# Mutating a minibinder against a mycobacterial monooxygenase

A proline, the first of two in a row, marked the binding site on the antibiotic biosynthesis monooxygenase of Mycobacterium montefiorense. It lay in a loop leading into a strand, facing an 80-residue minibinder. Nothing was tested at the bench, so all structures and changes in binding here are a model's predictions.

Target sequence: MTVTVILELKFKPEEVGAGRELMGRTLQVTRGFEGNVRTDVLVNEDDEAHWLVYEIWESVEHDEAYRAFRAGEGKVTQLPPLLAAPPVKTRYTTTDI

Starting binder: EPEWARQLREQLRGRMSEEDIEEVVRLMREAIEAEARAEGGSLSDEEETAYYYLIMLYGPDPNNPEALKAQLRALIKALQ

Predicted structure:
Amino acid sequence: MTVTVILELKFKPEEVGAGRELMGRTLQVTRGFEGNVRTDVLVNEDDEAHWLVYEIWESVEHDEAYRAFRAGEGKVTQLPPLLAAPPVKTRYTTTDI
Amino acid sequence: EPEWARQLREQLRGRMSEEDIEEVVRLMREAIEAEARAEGGSLSDEEETAYYYLIMLYGPDPNNPEALKAQLRALIKALQ
């Protein structure tokens, strides 16, 4: 069963350009990772520094394998210094409402 | 208290009990201190904040306090 992950990022205003470049490279890896169904970056219409990274994974196991990669070999240590606020990552399942 | 701790409390408000928030803040401080010792000194305020963001960026969902505490305890132990 697929899962959806939403990662909220708030960039320092002066770092949005660097964030765009870094996340462009980072998410190419994400989109190629086993089980990634899609990954989109949504930018707040009123605040270009406020993003949601919208990810769909084939299963919880695929999401967790990707997360393990990013906690180790794939760690993106360049990202935290660009942020103005702590990231928020939440996982959802789809319902039949 | 340091800025990262204020941010962490704010991030966790409404997601877990106040008791759990205090335990997570305590464990985060211990993890940061262990990292500083492993580096042979202290971390700057910016470095501490970056470490906190990195943990939260790729760690467990903050709505799961037991998983977050377990992650922090494992980091502390690995740095002993």
């Amino acid at each position: 069963m697929t899962v959806t992950v939403i990662l909220e990022l708030k960039f320092k205003p002066e770092e949005v350009g660097a964030g765009r470049e870094l996340m462009g490279r980072t998410l190419q890896v994400t989109r190629g990772f086993e089980g990634n169904v899609r990954t989109d970056v949504l930018v707040n219409e009123d605040d270009e520094a406020h993003w949601l990274v919208y990810e769909i994974w084939e299963s919880v196991e695929h999401d967790e394998a990707y997360r393990a990669f990013r906690a180790g070999e794939g760690k993106v240590t360049q990202l935290p210094p660009l942020l103005a606020a702590p990231p928020v990552k939440t996982r959802y399942t789809t319902t039949d409402i | 208290e340091p800025e990262w701790a204020r941010q962490l409390r704010e991030q966790l408000r409404g997601r877990m009990s106040e008791e759990d928030i205090e335990e997570v803040v305590r464990l985060m401080r211990e993890a940061i201190e262990a990292e500083a010792r492993a580096e042979g000194g202290s971390l700057s305020d910016e470095e501490e904040t970056a470490y906190y963001y990195l943990i939260m960026l790729y760690g467990p969902d903050p709505n799961n306090p037991e998983a977050l505490k377990a992650q922090l305890r494992a980091l502390i132990k690995a740095l002993q």

The binder's helix 3 supplied most of the starting contacts, with others from helix 1 and the loop after helix 3. Each candidate was built on the incumbent, the leading design at that point, and compared with it. All mutations were in the binder.

## 1. Y52E

As for Y52E, the binder ended up with far worse predicted binding. Y52, in helix 3, had rested against target P86, whereas the glutamate variant could not be placed reliably on the target. Proline rings pair well with aromatic faces, and a charged carboxylate was probably a poor substitute. The starting design remained the incumbent.

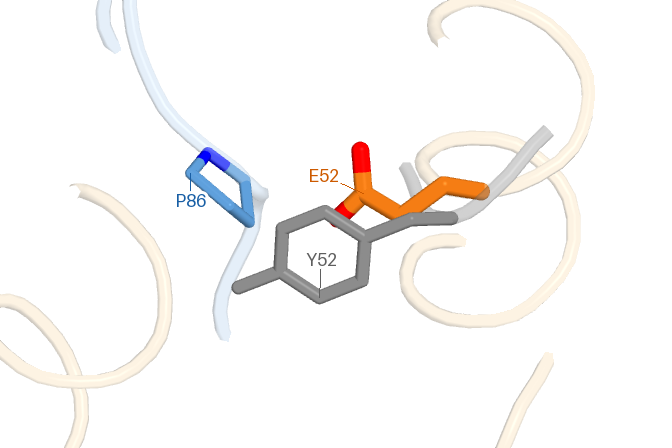
Y52E beside target P86, with the old side chain in gray, the new one in orange and target residues in blue. Only one of the repeated predictions is pictured each time, with dashes for its possible hydrogen bonds; the discussion ignores those that don't recur across predictions.

## 2. L54Q and Q71Y

The predicted grip of the L54Q and Q71Y variant on the target tightened. In helix 3, L54 had lain against target K75, T77 and P80, which glutamine only grazed. Binder position 71, in helix 4, made no lasting contact before or after.

Binder Y53 gained a backbone hydrogen bond to target A84 and binder M56 reached target P87, while binder Q7 and D61 lost contacts. Glutamine may have suited the polar lysine and threonine better, but neither mutation was tested alone. Both were carried forward.

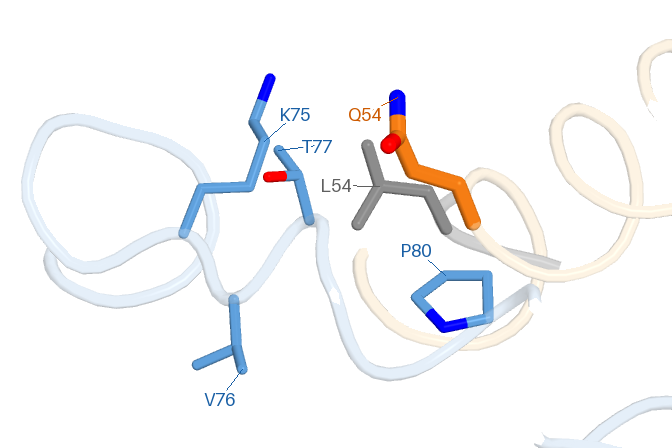
L54Q beside target K75, V76, T77 and P80.

## 3. M56L

Upon M56L, the modelled complex formed less readily. In helix 3, methionine had touched target P87, and leucine touched P86 as well. However, binder Q11 lost its contact with P86 and its hydrogen bond to the P87 backbone, and binder Y53 lost its bond to target A84. The branched side chain may have unsettled its neighbors. M56 stayed.

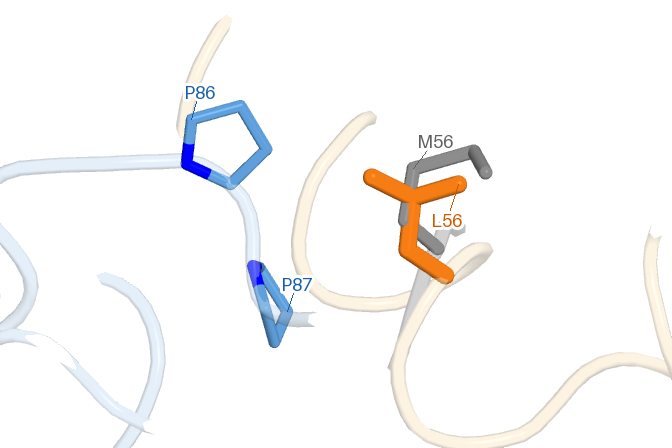
M56L beside target P86 and P87.

## 4. Y53F and Y58A

With Y53F and Y58A, the binder's predicted hold was neither tighter nor looser. In helix 3, F53 preserved the tyrosine's contacts with target P80 and L83 through P87, but lacked the hydroxyl and the bond to A84. A58 still touched target A71, while giving up R70, K75 and a hydrogen bond to the V76 backbone.

The ring at 53 seemed to matter more than its hydroxyl, and the ring at 58 seemed dispensable, although opposing effects could have cancelled. The incumbent stood.

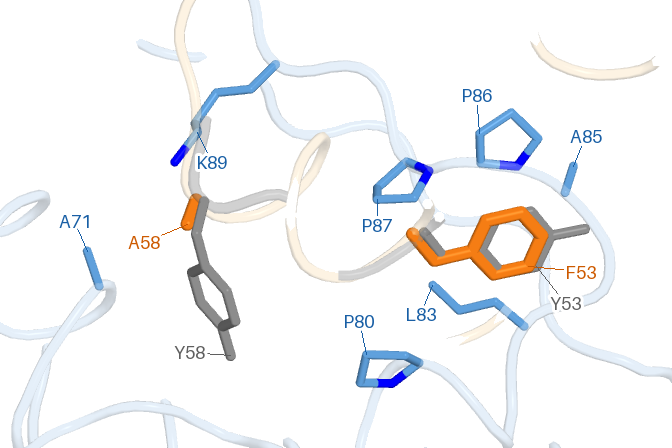
Y53F and Y58A among target A71, P80, L83, A85, P86, P87 and K89.

## 5. Y58K

Y58K left predicted affinity diminished versus the incumbent. The tyrosine's contacts and its bond to target V76 gave way to glancing approaches to target R70, A71, K75 and K89. Lysine brought positive charge into an already positive patch, so repulsion was a plausible cause. The mutation was dropped.

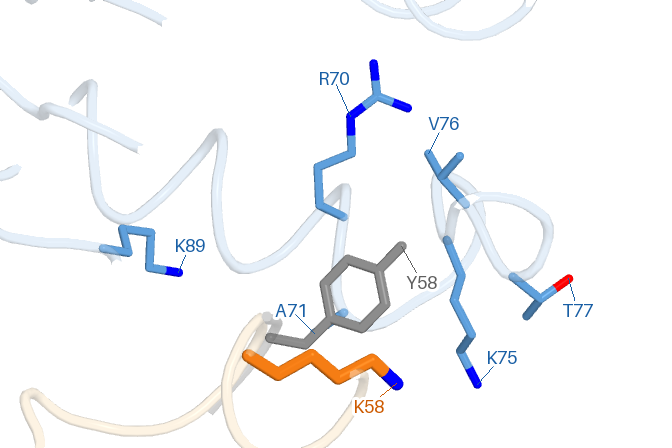
Y58K among target R70, A71, K75, V76, T77 and K89.

## 6. Q11L

As for Q11L, the binder was computed to bind better. Q11, in helix 1, had touched target P86 and hydrogen-bonded to the P87 backbone. Leucine gave up that bond, kept P86 and added target V88. Binder M56 also reached P86, and binder P62 met V88. Covering this nonpolar surface apparently outweighed the lost bond. The candidate became the incumbent.

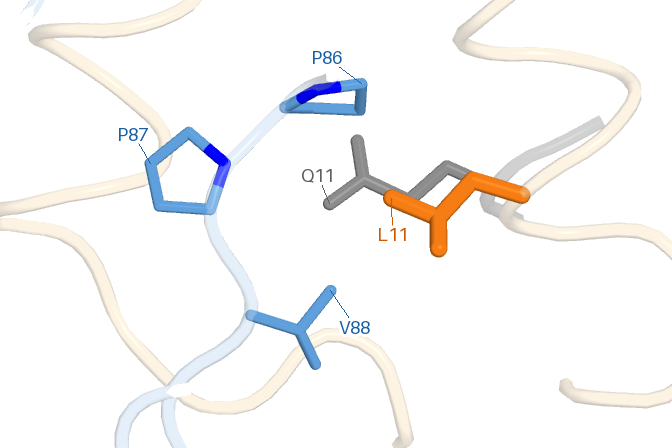
Q11L beside target P86, P87 and V88.

## 7. Q7I

The modelled grip of the Q7I variant loosened. Binder Q7, in helix 1, had only brushed target A84 and P86, and isoleucine settled against P86. Meanwhile binder M56 lost P86, and binder Y53 lost a hydrogen bond to the backbone of target A85. The new contact may have come at the expense of more useful ones. Q7 was kept.

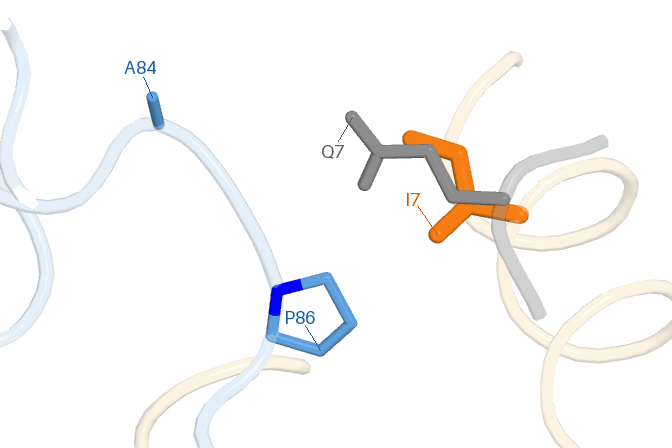
Q7I beside target A84 and P86.

## 8. A50I and Y53H

Upon A50I and Y53H, the complex was predicted to form less readily. In helix 3, I50 made firm contact with target P81, which alanine had only skimmed. H53 hydrogen-bonded to the backbone of target P80, but lost P87 and the tyrosine's bonds to A84 and A85. Binder M56 lost P87 too. The smaller, more polar ring probably covered the loop less well, though A50I could have contributed. Neither was kept.

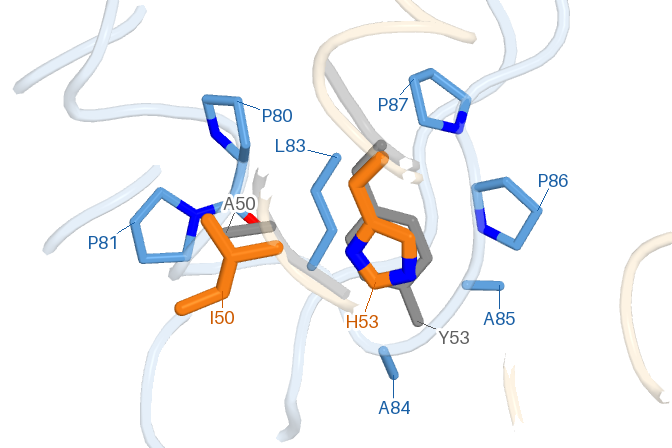
Y53H and A50I beside target P80, P81 and L83 through P87.

## 9. M56V and L57I

Under M56V and L57I, the computed hold became far looser. L57, in helix 3, had reached target L7, L79 and P87, while its backbone hydrogen-bonded to target K89. Isoleucine retained only P87, and V56 kept P87 but lost P86. Both replacements branch close to the backbone, which may have limited their reach and strained the helix. Their separate costs were unknown, and both were discarded.

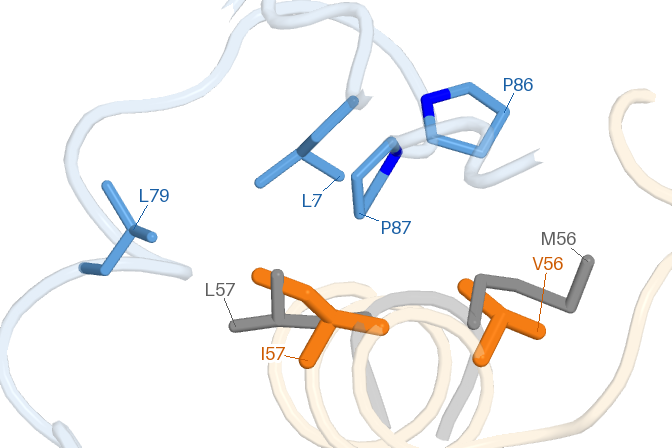
L57I and M56V beside target L7, L79, P86 and P87.

## 10. L11I

With L11I, predicted affinity fell below the incumbent's. Isoleucine touched target P86 and V88 just as leucine had. Binder P62 lost V88, while binder D61 regained a hydrogen bond to the backbone of target R91. The contacts offered no clear explanation, though side-chain shape may have mattered. L11 stayed.

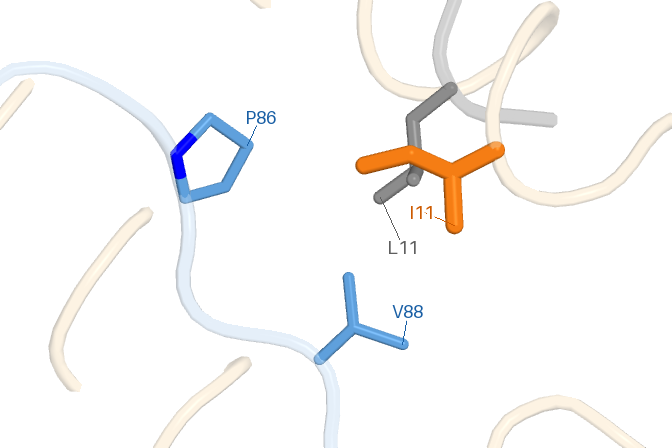
L11I beside target P86 and V88.

## 11. Y58D

As for Y58D, the binder ended up with better predicted binding. Aspartate exchanged the tyrosine's contacts with target R70, A71 and K75, and its bond to V76, for a salt bridge with K75. Binder Q54 also closed onto target K75 and T77.

Charge offered a consistent reading of position 58: lysine had fared worse, alanine had been tolerated alongside Y53F, and an acid complemented the basic patch. This candidate became the incumbent.

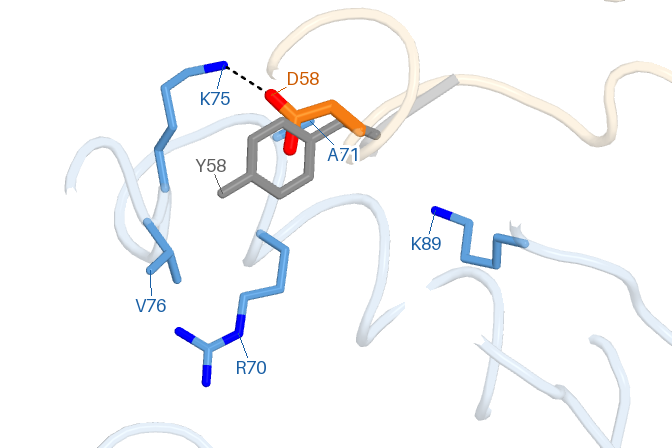
Y58D among target R70, A71, K75, V76 and K89.

## 12. L57S and D61Q

The predicted grip of the L57S and D61Q variant loosened greatly. S57 retained target P87 and the backbone bond to K89, but lost L7 and L79. In the loop after helix 3, Q61 kept the aspartate's contact with target T90 and added a hydrogen bond to the R91 backbone. Leaving a hydrophobic pocket unfilled was the likelier cause, although the mutations were not separated. The incumbent stood.

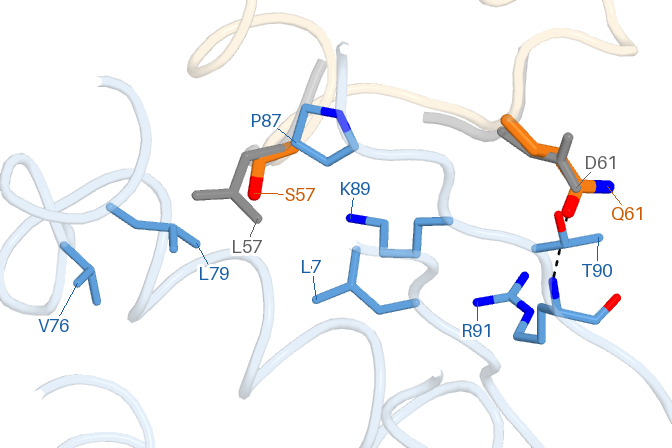
L57S and D61Q among target L7, V76, L79, P87, K89, T90 and R91.

## 13. Q54Y

Upon Q54Y, the modelled complex formed less readily. Tyrosine kept the glutamine's contacts with target K75 and P80 but lost T77. Binder D58 lost its salt bridge to K75 and touched target A71 instead. The bulky ring may have disturbed the neighboring charge pair. Q54 was retained.

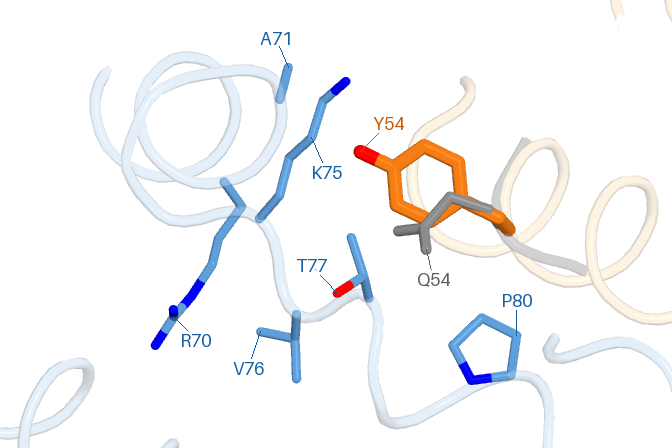
Q54Y among target R70, A71, K75, V76, T77 and P80.

## 14. R15Y and M56I

R15Y and M56I together made the predicted hold far looser. Binder R15, in a loop, had grazed target V88, and tyrosine found no stable partner. I56 kept target P87 but lost P86, as valine had. Binder Y53 also lost its bond to target A85, and binder L57 lost target L79. Branching at 56 may again have disturbed helix 3, though R15Y could not be excluded. Both were dropped.

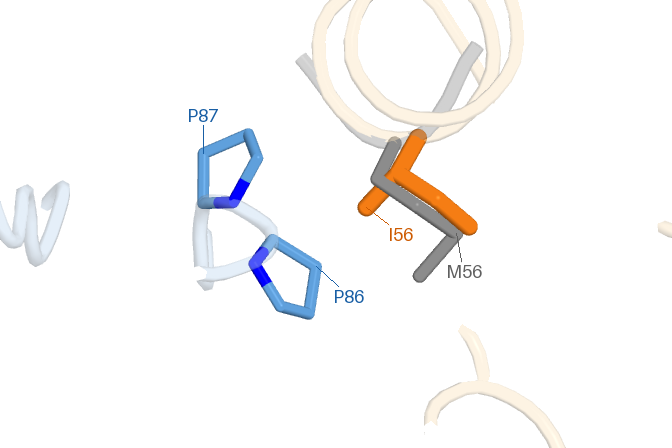
M56I beside target P86 and P87.

## 15. Y53W and Q54L

With Y53W and Q54L, predicted affinity dropped far below the incumbent's. W53 covered the same target residues as tyrosine but lacked its hydrogen bonds to A84 and A85. L54 touched the same ones as glutamine. However, binder M56 lost target P86 and P87, and binder D58 lost its salt bridge.

Phenylalanine had been tolerated without a hydroxyl, so tryptophan's bulk was a suspect, as was the loss of polarity at 54. Neither mutation was kept.

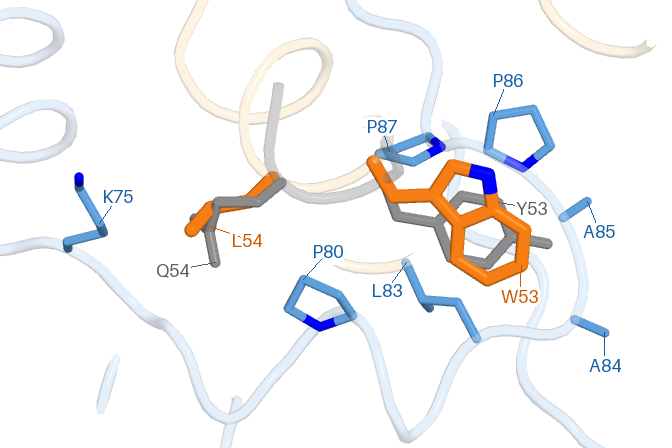
Y53W and Q54L beside target K75, P80 and L83 through P87.

## 16. L57D and D61M

As for L57D and D61M, the binder was predicted to bind far worse. Like serine, D57 kept target P87 and the backbone bond to K89 but lost L7 and L79. M61 extended the contact with target T90 to K89 and R91. That wider reach did not rescue the pair, probably because a carboxylate was ill suited to the leucine-lined pocket. The incumbent stood.

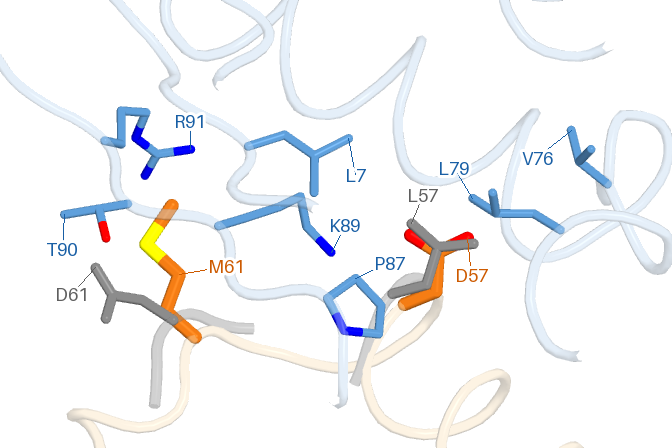
L57D and D61M among target L7, V76, L79, P87, K89, T90 and R91.

## 17. Y53Q and D61N

The computed grip of the Y53Q and D61N variant loosened greatly. Q53 touched only target P80 and P86, losing L83, A84, A85, P87 and the hydrogen bonds. N61 touched target T90 as aspartate had. The missing aromatic ring was the likelier cause, although removing the charge at 61 may have contributed. Both were discarded.

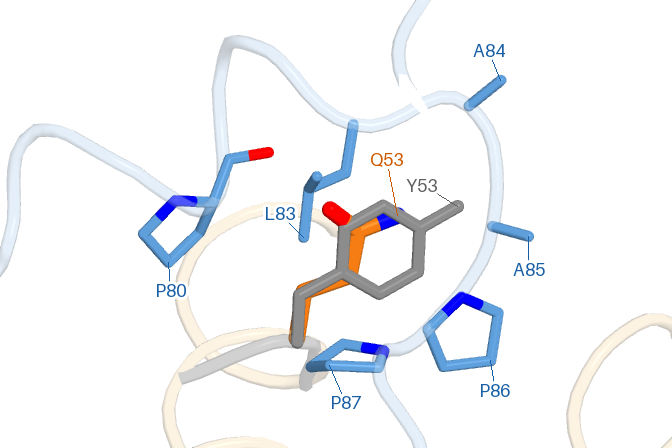
Y53Q beside target P80 and L83 through P87.

## The final design

The best design overall was candidate 11, carrying Q11L, L54Q, Y58D and Q71Y. It was predicted to bind far better than the starting design, with a confidently modelled interface.

Final binder: EPEWARQLRELLRGRMSEEDIEEVVRLMREAIEAEARAEGGSLSDEEETAYYYQIMLDGPDPNNPEALKAYLRALIKALQ

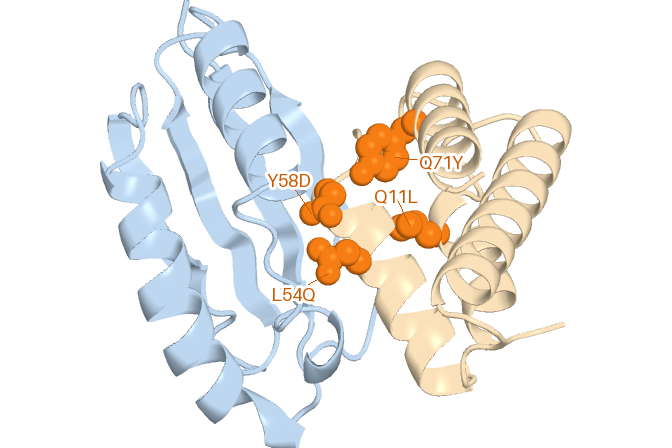
The whole final complex, with the target in pale blue, the binder in pale orange and side chains that differ from the start as orange spheres.

## What this target wants

The predictions favored nonpolar cover for the target's proline-rich loop, mainly from binder Y52, Y53 and the flexible M56. Position 53 did best with tyrosine, and phenylalanine appeared tolerable. They also favored leucine at binder 57, reaching target L7 and L79, and at binder 11, against target V88. The backbones of binder L57 and G59 hydrogen-bonded to target K89.

Near target K75, the preference turned polar: an acid at binder 58 for the salt bridge, with glutamine beside it at 54.

The predictions argued against glutamate at binder 52, lysine at 58, tyrosine at 54, leucine at 56 and isoleucine at 7 or 11. Evidence from paired mutations also discouraged valine or isoleucine at 56, isoleucine or polar residues at 57, and histidine, glutamine or tryptophan at 53. An added contact was seldom favored when neighboring side chains lost theirs.